# A nanobody against archaeal ribosomal protein uL13, substitution by substitution

The target is the large ribosomal subunit protein uL13 from Archaea; the sequence shown may be one domain of it.

Target sequence: MMIFDADGAIFGRVSTTVAKALLKGEDVVVVNAEKIIISGDPTQTVDRFKVRRALVNKANPQHAPHFPRRPDMLVRRMFRGMLPFYKQTGRDAYKRLKVYMEVPTEFEAQMAKATKFEKKVPRKFITILDISRELGWYGNKE

Starting nanobody, the first template: QVQLQESGGGLVQAGGSLRLSCAASGSITKIDRMGWYRQAPGKQREFVAISNKYSALYAGSVKGRFTISRDNAKNTVYLQMNSLEPEDTAVYYCNVDADDEEYWGQGTQVTVSA

Backbone model:
């Protein structure tokens, strides 16, 4: 099992590293997923997520869940896009992926061994948390 | 062309507070990002805080002590610096990304005495 601390990490770096670990057969846990950074124009990024959410929900309203808004579920769904989901190996890899907001109590002792990412600050950015809020998620965080 | 005017620097004792401001003026259609970097003598310029319409980010060394805020009507960004330490001594530079161009202020000196 590998634990990735995604706090302040750029999504592209996290996703490629996580996907490679999953495809090698590792169980993967991603924590602080709401703190992942999407580089690029923030308004365009929000609009892309809103469009994608509208299309997915319309295409399969009765049989598929809505495109998620909650940060952990949103990030997990985004990682699915990095896997060959049309193959059994990609589907099995996705089953080994767990994604969490913050650090769950059960993983606190293992954070010393967590893989961390370089924290670069892009010129244009938005966090997963703020994308989720723009999609209408407000969460219980008091 | 965009011009940046920084203010609010100065000398303060450790534990004190300062508020920096940076006003952007000129022909501006859209400001995407406003923020602050700093450079101590003999060191490279380092990230302090940035803000856009949706998000703010902070360097780990200032998180919880510094707060970035914006007044979009005045095209002005602020940095509230609390619990200042001597290690915060640096020239603080305003950084603005407007109309797909990056602009830097001339810098304002912040000195924190022990």

Every structure and every binding effect described here is computed, not measured. Residues are numbered sequentially along each chain.

## Trial 1: p.Asn52Val

Our model estimates that p.Asn52Val boosts binding, so the substitution enters the template. In CDR2, Asn52 packs on the target's Phe125 and its side chain hydrogen-bonds to that residue's backbone. Val52 keeps only the packing. The pose shifts: binder Arg33 gains hydrogen bonds to the backbones of target Pro122 and Arg123, and the backbone of binder Lys53 gains one to Asp130, while Tyr54 leaves Pro42, Thr43 and Val46. The new hydrogen bonds may outweigh the lost one.

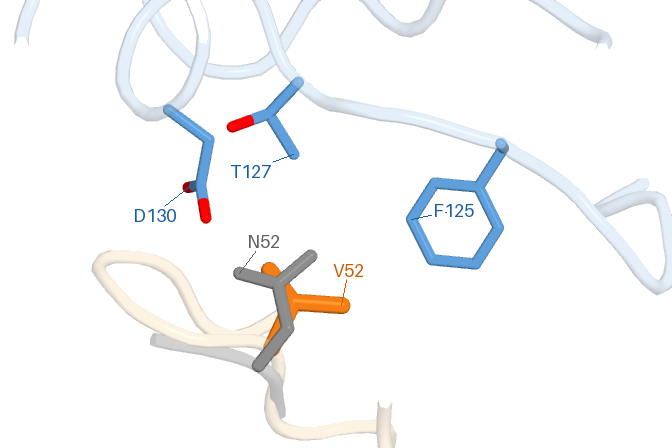
Close-up of p.Asn52Val, old side chain gray and new one orange, with target residues Phe125, Thr127 and Asp130 in blue. Dashes in these pictures mark polar contacts in a single prediction; the description keeps to bonds found in a majority of the models.

## Trial 2: p.Tyr54Arg/p.Ser55Tyr/p.Glu102Gln

With p.Tyr54Arg/p.Ser55Tyr/p.Glu102Gln, predicted binding weakens severely, and the template is unchanged. In the template, CDR2 Tyr54 packs on target Asp130 and Arg133, Ser55 hydrogen-bonds to Thr127 and Asp130, and CDR3 Glu102 lies against Arg123. The variant yields no reliable pose, so its new contacts cannot be described. Placing Arg54 near the target's Arg133 could bring repulsion, but the three changes cannot be separated.

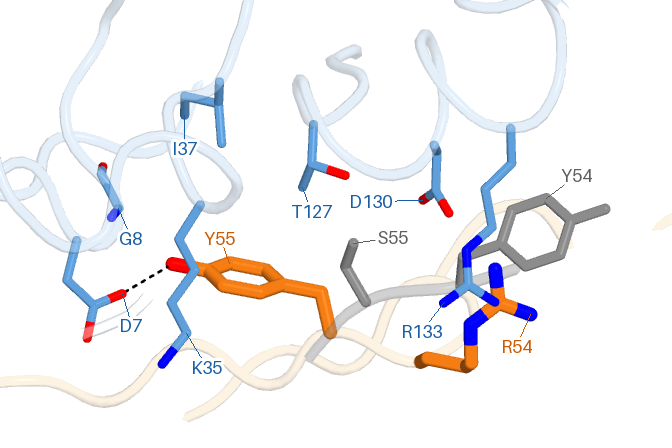
Close-up of p.Ser55Tyr and p.Tyr54Arg with target residues Asp7, Gly8, Lys35, Ile37, Thr127, Asp130 and Arg133.

## Trial 3: p.Asp97Met

p.Asp97Met and predicted binding to the target. Direction: upward; the substitution joins the template. In CDR3, Asp97 forms a salt bridge with the target's Arg123, whereas Met97 packs against the same residue. Elsewhere, binder Leu57 loses its packing on Val121, and Glu102 loses its packing on Arg123. These contacts do not explain the gain, since a charge pair disappears and nothing listed replaces it beyond the methionine's packing.

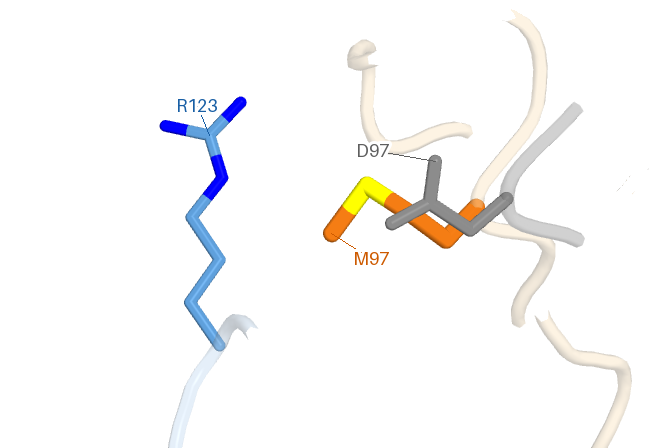
Close-up of p.Asp97Met with target residue Arg123.

## Trial 4: p.Glu101Leu

Our model estimates that p.Glu101Leu leaves binding about the same, and the template keeps Glu101. This CDR3 glutamate only grazes the target's Arg123, and Leu101 makes no lasting contact at all. A side chain with so little to lose probably contributes little, despite its favorable charge.

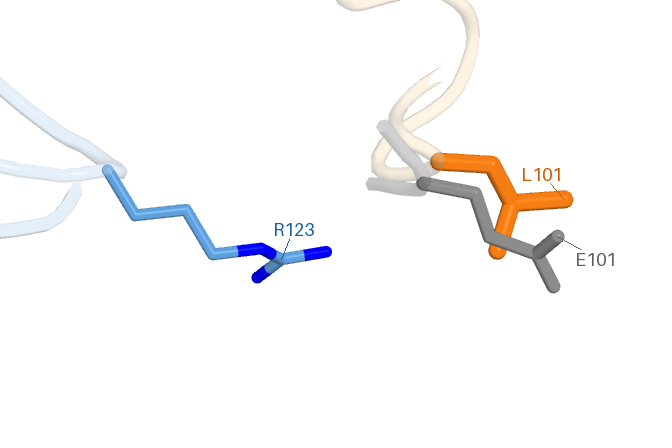
Close-up of p.Glu101Leu with target residue Arg123.

## Trial 5: p.Val52Thr/p.Ser55Thr/p.Ala56Thr

With p.Val52Thr/p.Ser55Thr/p.Ala56Thr, predicted binding improves, and all three CDR2 substitutions enter the template. Thr52 still packs on target Phe125 and adds a hydrogen bond to Asp130. Thr55 keeps the side-chain hydrogen bonds to Thr127 and Asp130 and now packs on Lys35 and Thr127. Residue 56 hydrogen-bonds to Lys35 through its backbone before and after. Losses occur too: the Lys53 backbone bond to Asp130, Leu57 packing on Ile37, and the salt bridge from binder Asp100 to Lys124. Threonine's mix of hydroxyl and methyl may suit this surface, though the three shares are not isolated.

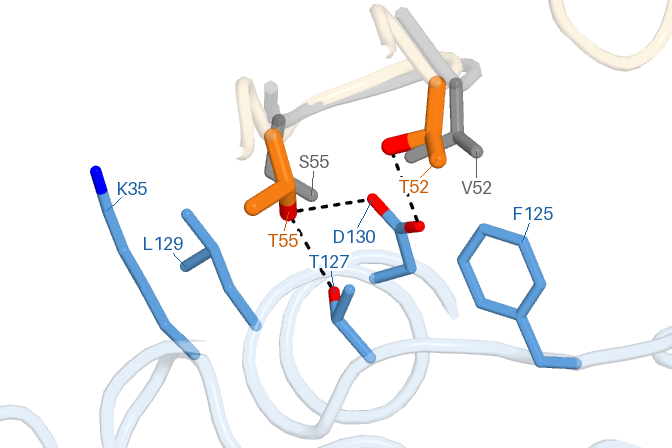
Close-up of p.Ser55Thr and p.Val52Thr with target residues Lys35, Phe125, Thr127, Leu129 and Asp130.

## Trial 6: p.Arg33Ile/p.Thr52Leu/p.Leu57Asp

p.Arg33Ile/p.Thr52Leu/p.Leu57Asp and predicted binding to the target. Direction: steeply downward; the template stands. There, CDR1 Arg33 hydrogen-bonds to the backbone of target Arg123 and packs on Phe125, Thr52 packs on Phe125 and hydrogen-bonds to Asp130, and Leu57 packs on Lys35 and Phe125. No trustworthy pose emerges for the variant. Ile33 and Leu52 cannot make the side-chain hydrogen bonds they replace, a plausible cost, but no single change can be blamed.

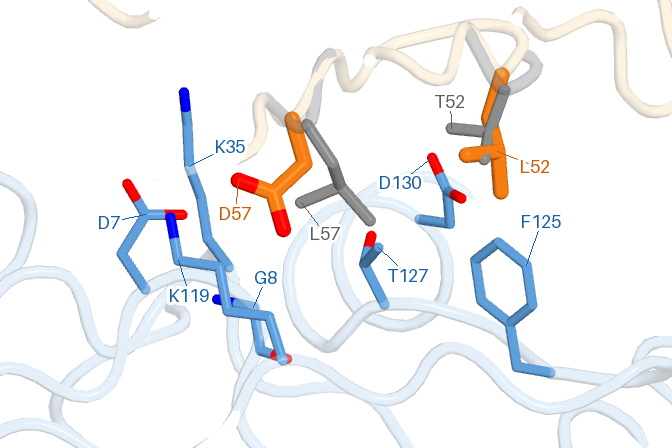
Close-up of p.Leu57Asp and p.Thr52Leu, laid onto the earlier design's pose, with target residues Asp7, Gly8, Lys35, Lys119, Phe125, Thr127 and Asp130.

## Trial 7: p.Tyr54Asn

Our model estimates that p.Tyr54Asn barely changes binding, so Tyr54 stays in the template. Tyr54 packs on target Leu129, Asp130 and Arg133, with a backbone hydrogen bond to Asp130. Asn54 keeps that bond and the packing on Leu129 and Arg133, and its side chain adds a hydrogen bond to Asp130. Meanwhile binder Thr55 loses its own bond to Asp130, so the exchange looks roughly even.

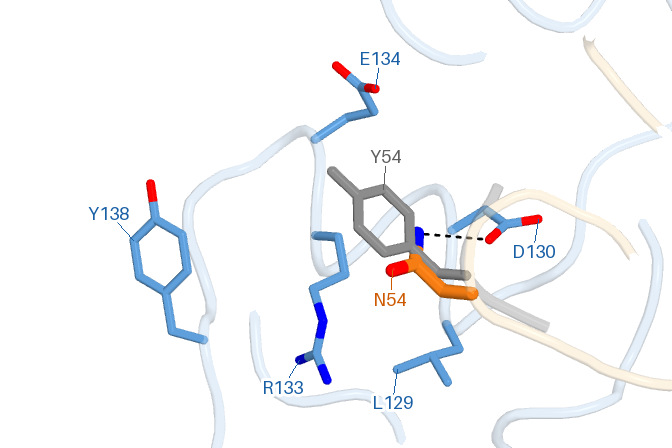
Close-up of p.Tyr54Asn with target residues Leu129, Asp130, Arg133, Glu134 and Tyr138.

## Trial 8: p.Leu57Ala

With p.Leu57Ala, predicted binding weakens severely, and Leu57 is retained. In the template this CDR2 leucine packs on the target's Lys35 and Phe125. The alanine variant gives no dependable pose. Alanine is also nonpolar but much smaller, so it probably cannot fill the same space.

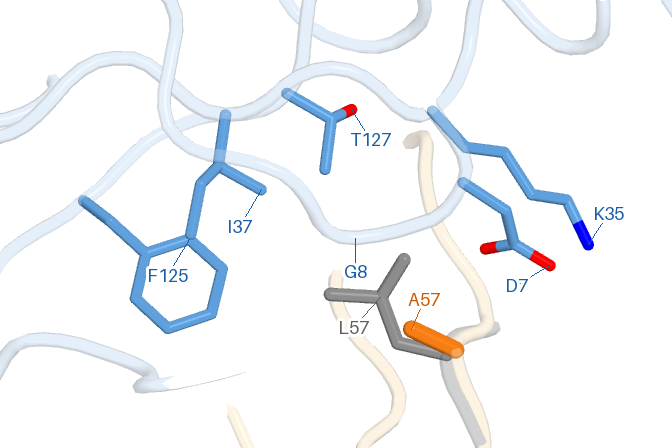
Close-up of p.Leu57Ala, laid onto the earlier design's pose, with target residues Asp7, Gly8, Lys35, Ile37, Phe125 and Thr127.

## Trial 9: p.Arg33Pro

p.Arg33Pro and predicted binding to the target. Direction: steeply downward; Arg33 remains in the template. The arginine hydrogen-bonds to the backbone of target Arg123 and packs on Phe125. With proline, the model finds no pose worth trusting. Proline's side chain has no hydrogen-bonding group, which likely removes an important anchor.

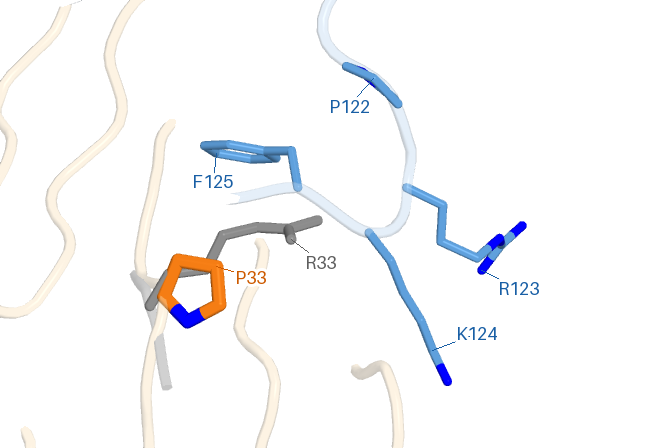
Close-up of p.Arg33Pro, laid onto the earlier design's pose, with target residues Pro122, Arg123, Lys124 and Phe125.

## Trial 10: p.Tyr58Glu

Our model estimates that p.Tyr58Glu makes little difference to binding, and the template keeps Tyr58. At this CDR2 position the backbone hydrogen-bonds to the target's Lys119, and it does so with either residue. Neither side chain has a contact of its own, which probably explains the tolerance.

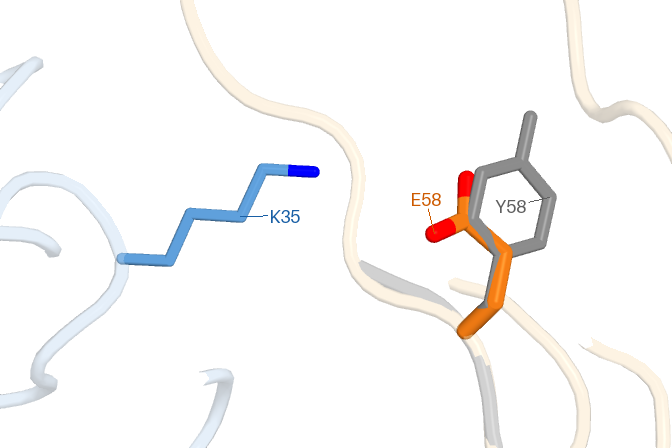
Close-up of p.Tyr58Glu with target residue Lys35.

## Trial 11: p.Thr55Leu

With p.Thr55Leu, predicted binding weakens severely, and Thr55 stays. Leu55 retains the packing on target Lys35 and Thr127 and adds Leu129, but the hydrogen bonds to Thr127 and Asp130 vanish. The backbone bond from binder Thr56 to Lys35 also goes, and binder Lys63 moves near that lysine, like charge to like. Extra nonpolar contact apparently does not repay the lost polar ones.

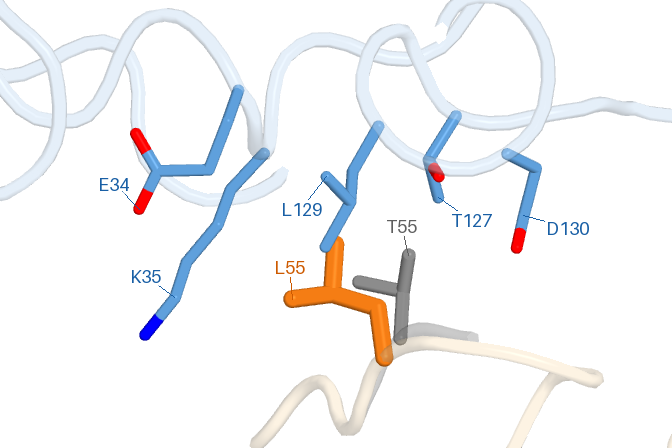
Close-up of p.Thr55Leu with target residues Glu34, Lys35, Thr127, Leu129 and Asp130.

## Trial 12: p.Leu57Trp

p.Leu57Trp and predicted binding to the target. Direction: steeply downward; the template keeps Leu57. Trp57 touches more of the target than leucine does, packing on Gly8, Ile37, Val121, Phe125 and Thr127. Yet three neighboring hydrogen bonds disappear: Thr55 to Asp130, and the backbones of Thr56 to Lys35 and Tyr58 to Lys119. The bulky ring probably displaces the rest of CDR2.

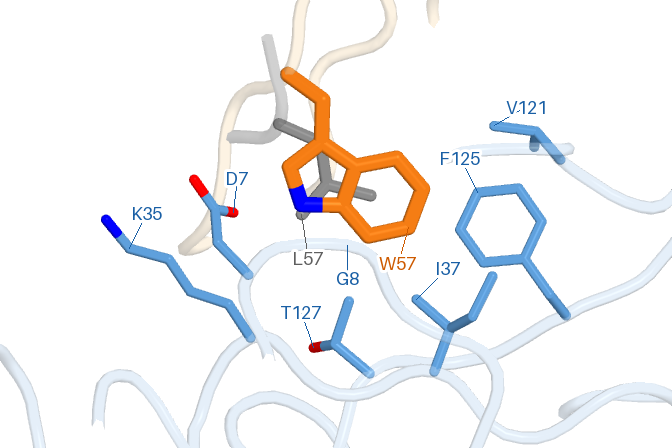
Close-up of p.Leu57Trp with target residues Asp7, Gly8, Lys35, Ile37, Val121, Phe125 and Thr127.

## Trial 13: p.Arg33Leu

Our model estimates that p.Arg33Leu greatly diminishes binding, so Arg33 is kept. The binder adopts a different pose, in which Leu33 only brushes target Lys50, Ala54 and Lys58. The hydrogen bond to the backbone of Arg123 and the packing on Phe125 are both gone. Leucine is nonpolar and cannot replace that hydrogen bond, a likely part of the loss.

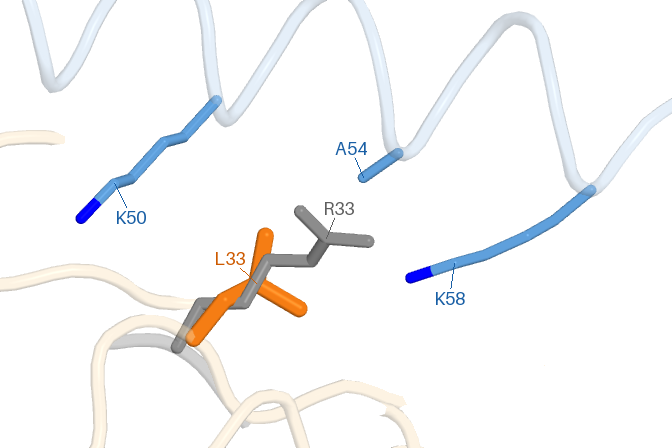
Close-up of p.Arg33Leu, the old binder laid onto the new pose, with target residues Lys50, Ala54 and Lys58.

## Trial 14: p.Tyr54Glu/p.Tyr58Glu/p.Glu102Ile

With p.Tyr54Glu/p.Tyr58Glu/p.Glu102Ile, predicted binding weakens, and none of the three is adopted. Glu54 keeps tyrosine's contacts and gains a salt bridge with target Arg133. Residue 58 keeps its backbone bond to Lys119. In CDR3, Ile102 packs on Arg123 where Glu102 had a salt bridge. Met97 gains packing on Pro42 and Lys124, while Thr55 loses its bond to Asp130. The lost charge pair at 102 is a reasonable suspect, but it is not isolated.

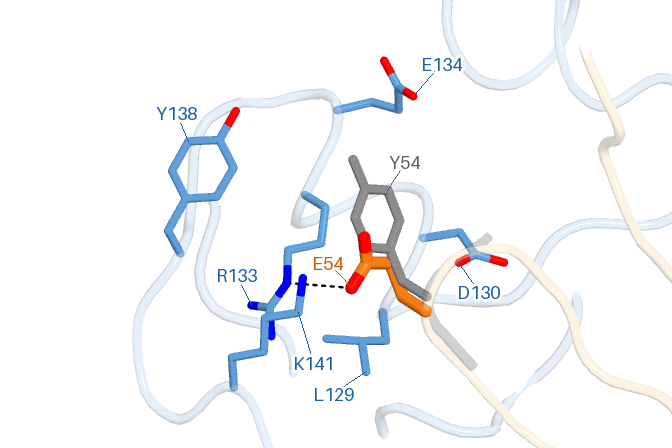
Close-up of p.Tyr54Glu with target residues Leu129, Asp130, Arg133, Glu134, Tyr138 and Lys141.

## Trial 15: p.Arg33Ile/p.Tyr54Trp/p.Thr55Leu

p.Arg33Ile/p.Tyr54Trp/p.Thr55Leu and predicted binding to the target. Direction: steeply downward; the template is unchanged. No credible pose results, so the fate of the Arg33, Tyr54 and Thr55 contacts is unknown. p.Thr55Leu is predicted to be very costly alone, and Ile33 also lacks a hydrogen-bonding side chain. The effect of Trp54 remains hidden.

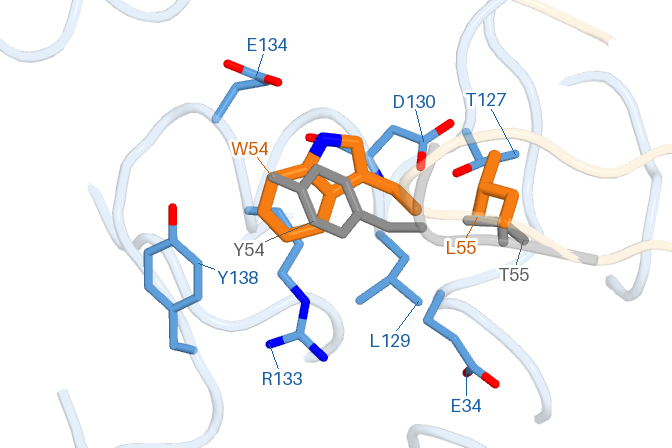
Close-up of p.Tyr54Trp and p.Thr55Leu, laid onto the earlier design's pose, with target residues Glu34, Thr127, Leu129, Asp130, Arg133, Glu134 and Tyr138.

## Trial 16: p.Met97Glu/p.Asp100Glu/p.Glu102Asp

Our model estimates that p.Met97Glu/p.Asp100Glu/p.Glu102Asp greatly diminishes binding, and the template keeps all three CDR3 residues. There, Met97 lightly touches target Arg123, Asp100 sits near Asp41 with like charge, and Glu102 forms a salt bridge with Arg123. The variant has no reliable pose. Asp102 keeps the charge but is shorter, which may weaken its reach; the trio leaves this unresolved.

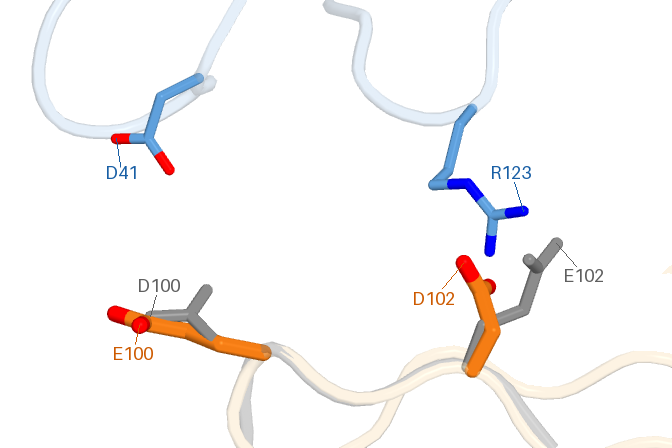
Close-up of p.Asp100Glu and p.Glu102Asp, laid onto the earlier design's pose, with target residues Asp41 and Arg123.

## The final design

The best design is the template after Trial 5, carrying p.Asn52Thr/p.Ser55Thr/p.Ala56Thr/p.Asp97Met relative to the start. Its predicted binding is far better than the starting nanobody's, and its modelled interface is confident.

Final sequence: QVQLQESGGGLVQAGGSLRLSCAASGSITKIDRMGWYRQAPGKQREFVAISTKYTTLYAGSVKGRFTISRDNAKNTVYLQMNSLEPEDTAVYYCNVMADDEEYWGQGTQVTVSA

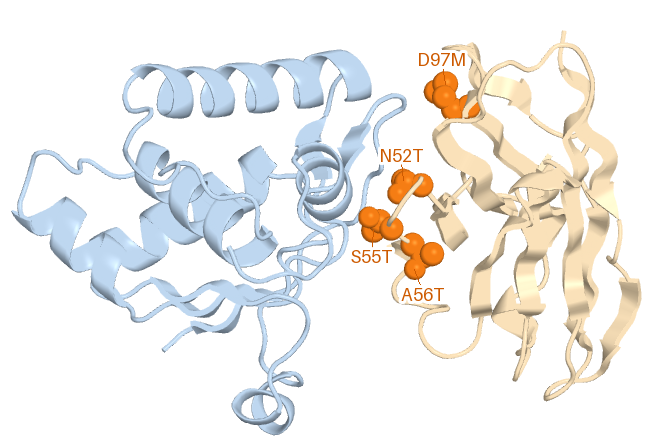
The whole final complex, target pale blue and binder pale orange, with side chains that differ from the start as orange spheres.

## What this target wants from a binder

The predictions favor a CDR2-centered interface with support from CDR1 and CDR3. Position 33 wants arginine, to reach the backbone of target Arg123; proline and leucine both fail badly alone. Position 57 wants a mid-sized nonpolar side chain against Lys35 and Phe125: alanine appears too small, tryptophan too large.

Position 55 wants a small side chain that can hydrogen-bond to Thr127 and Asp130. Threonine serves in the best design; leucine is predicted to be very costly. At 52, valine improves on asparagine, and threonine arrives with a further gain shared among three changes.

Position 54 tolerates tyrosine or asparagine, and 58 accepts glutamate because its backbone does the work. In CDR3, methionine at 97 is favored over aspartate for reasons the contacts leave open, and 101 matters little. Keeping Glu102 opposite Arg123 is prudent, though its value is never tested alone. Above all, avoid trading the polar groups at 33 and 55 for purely nonpolar ones.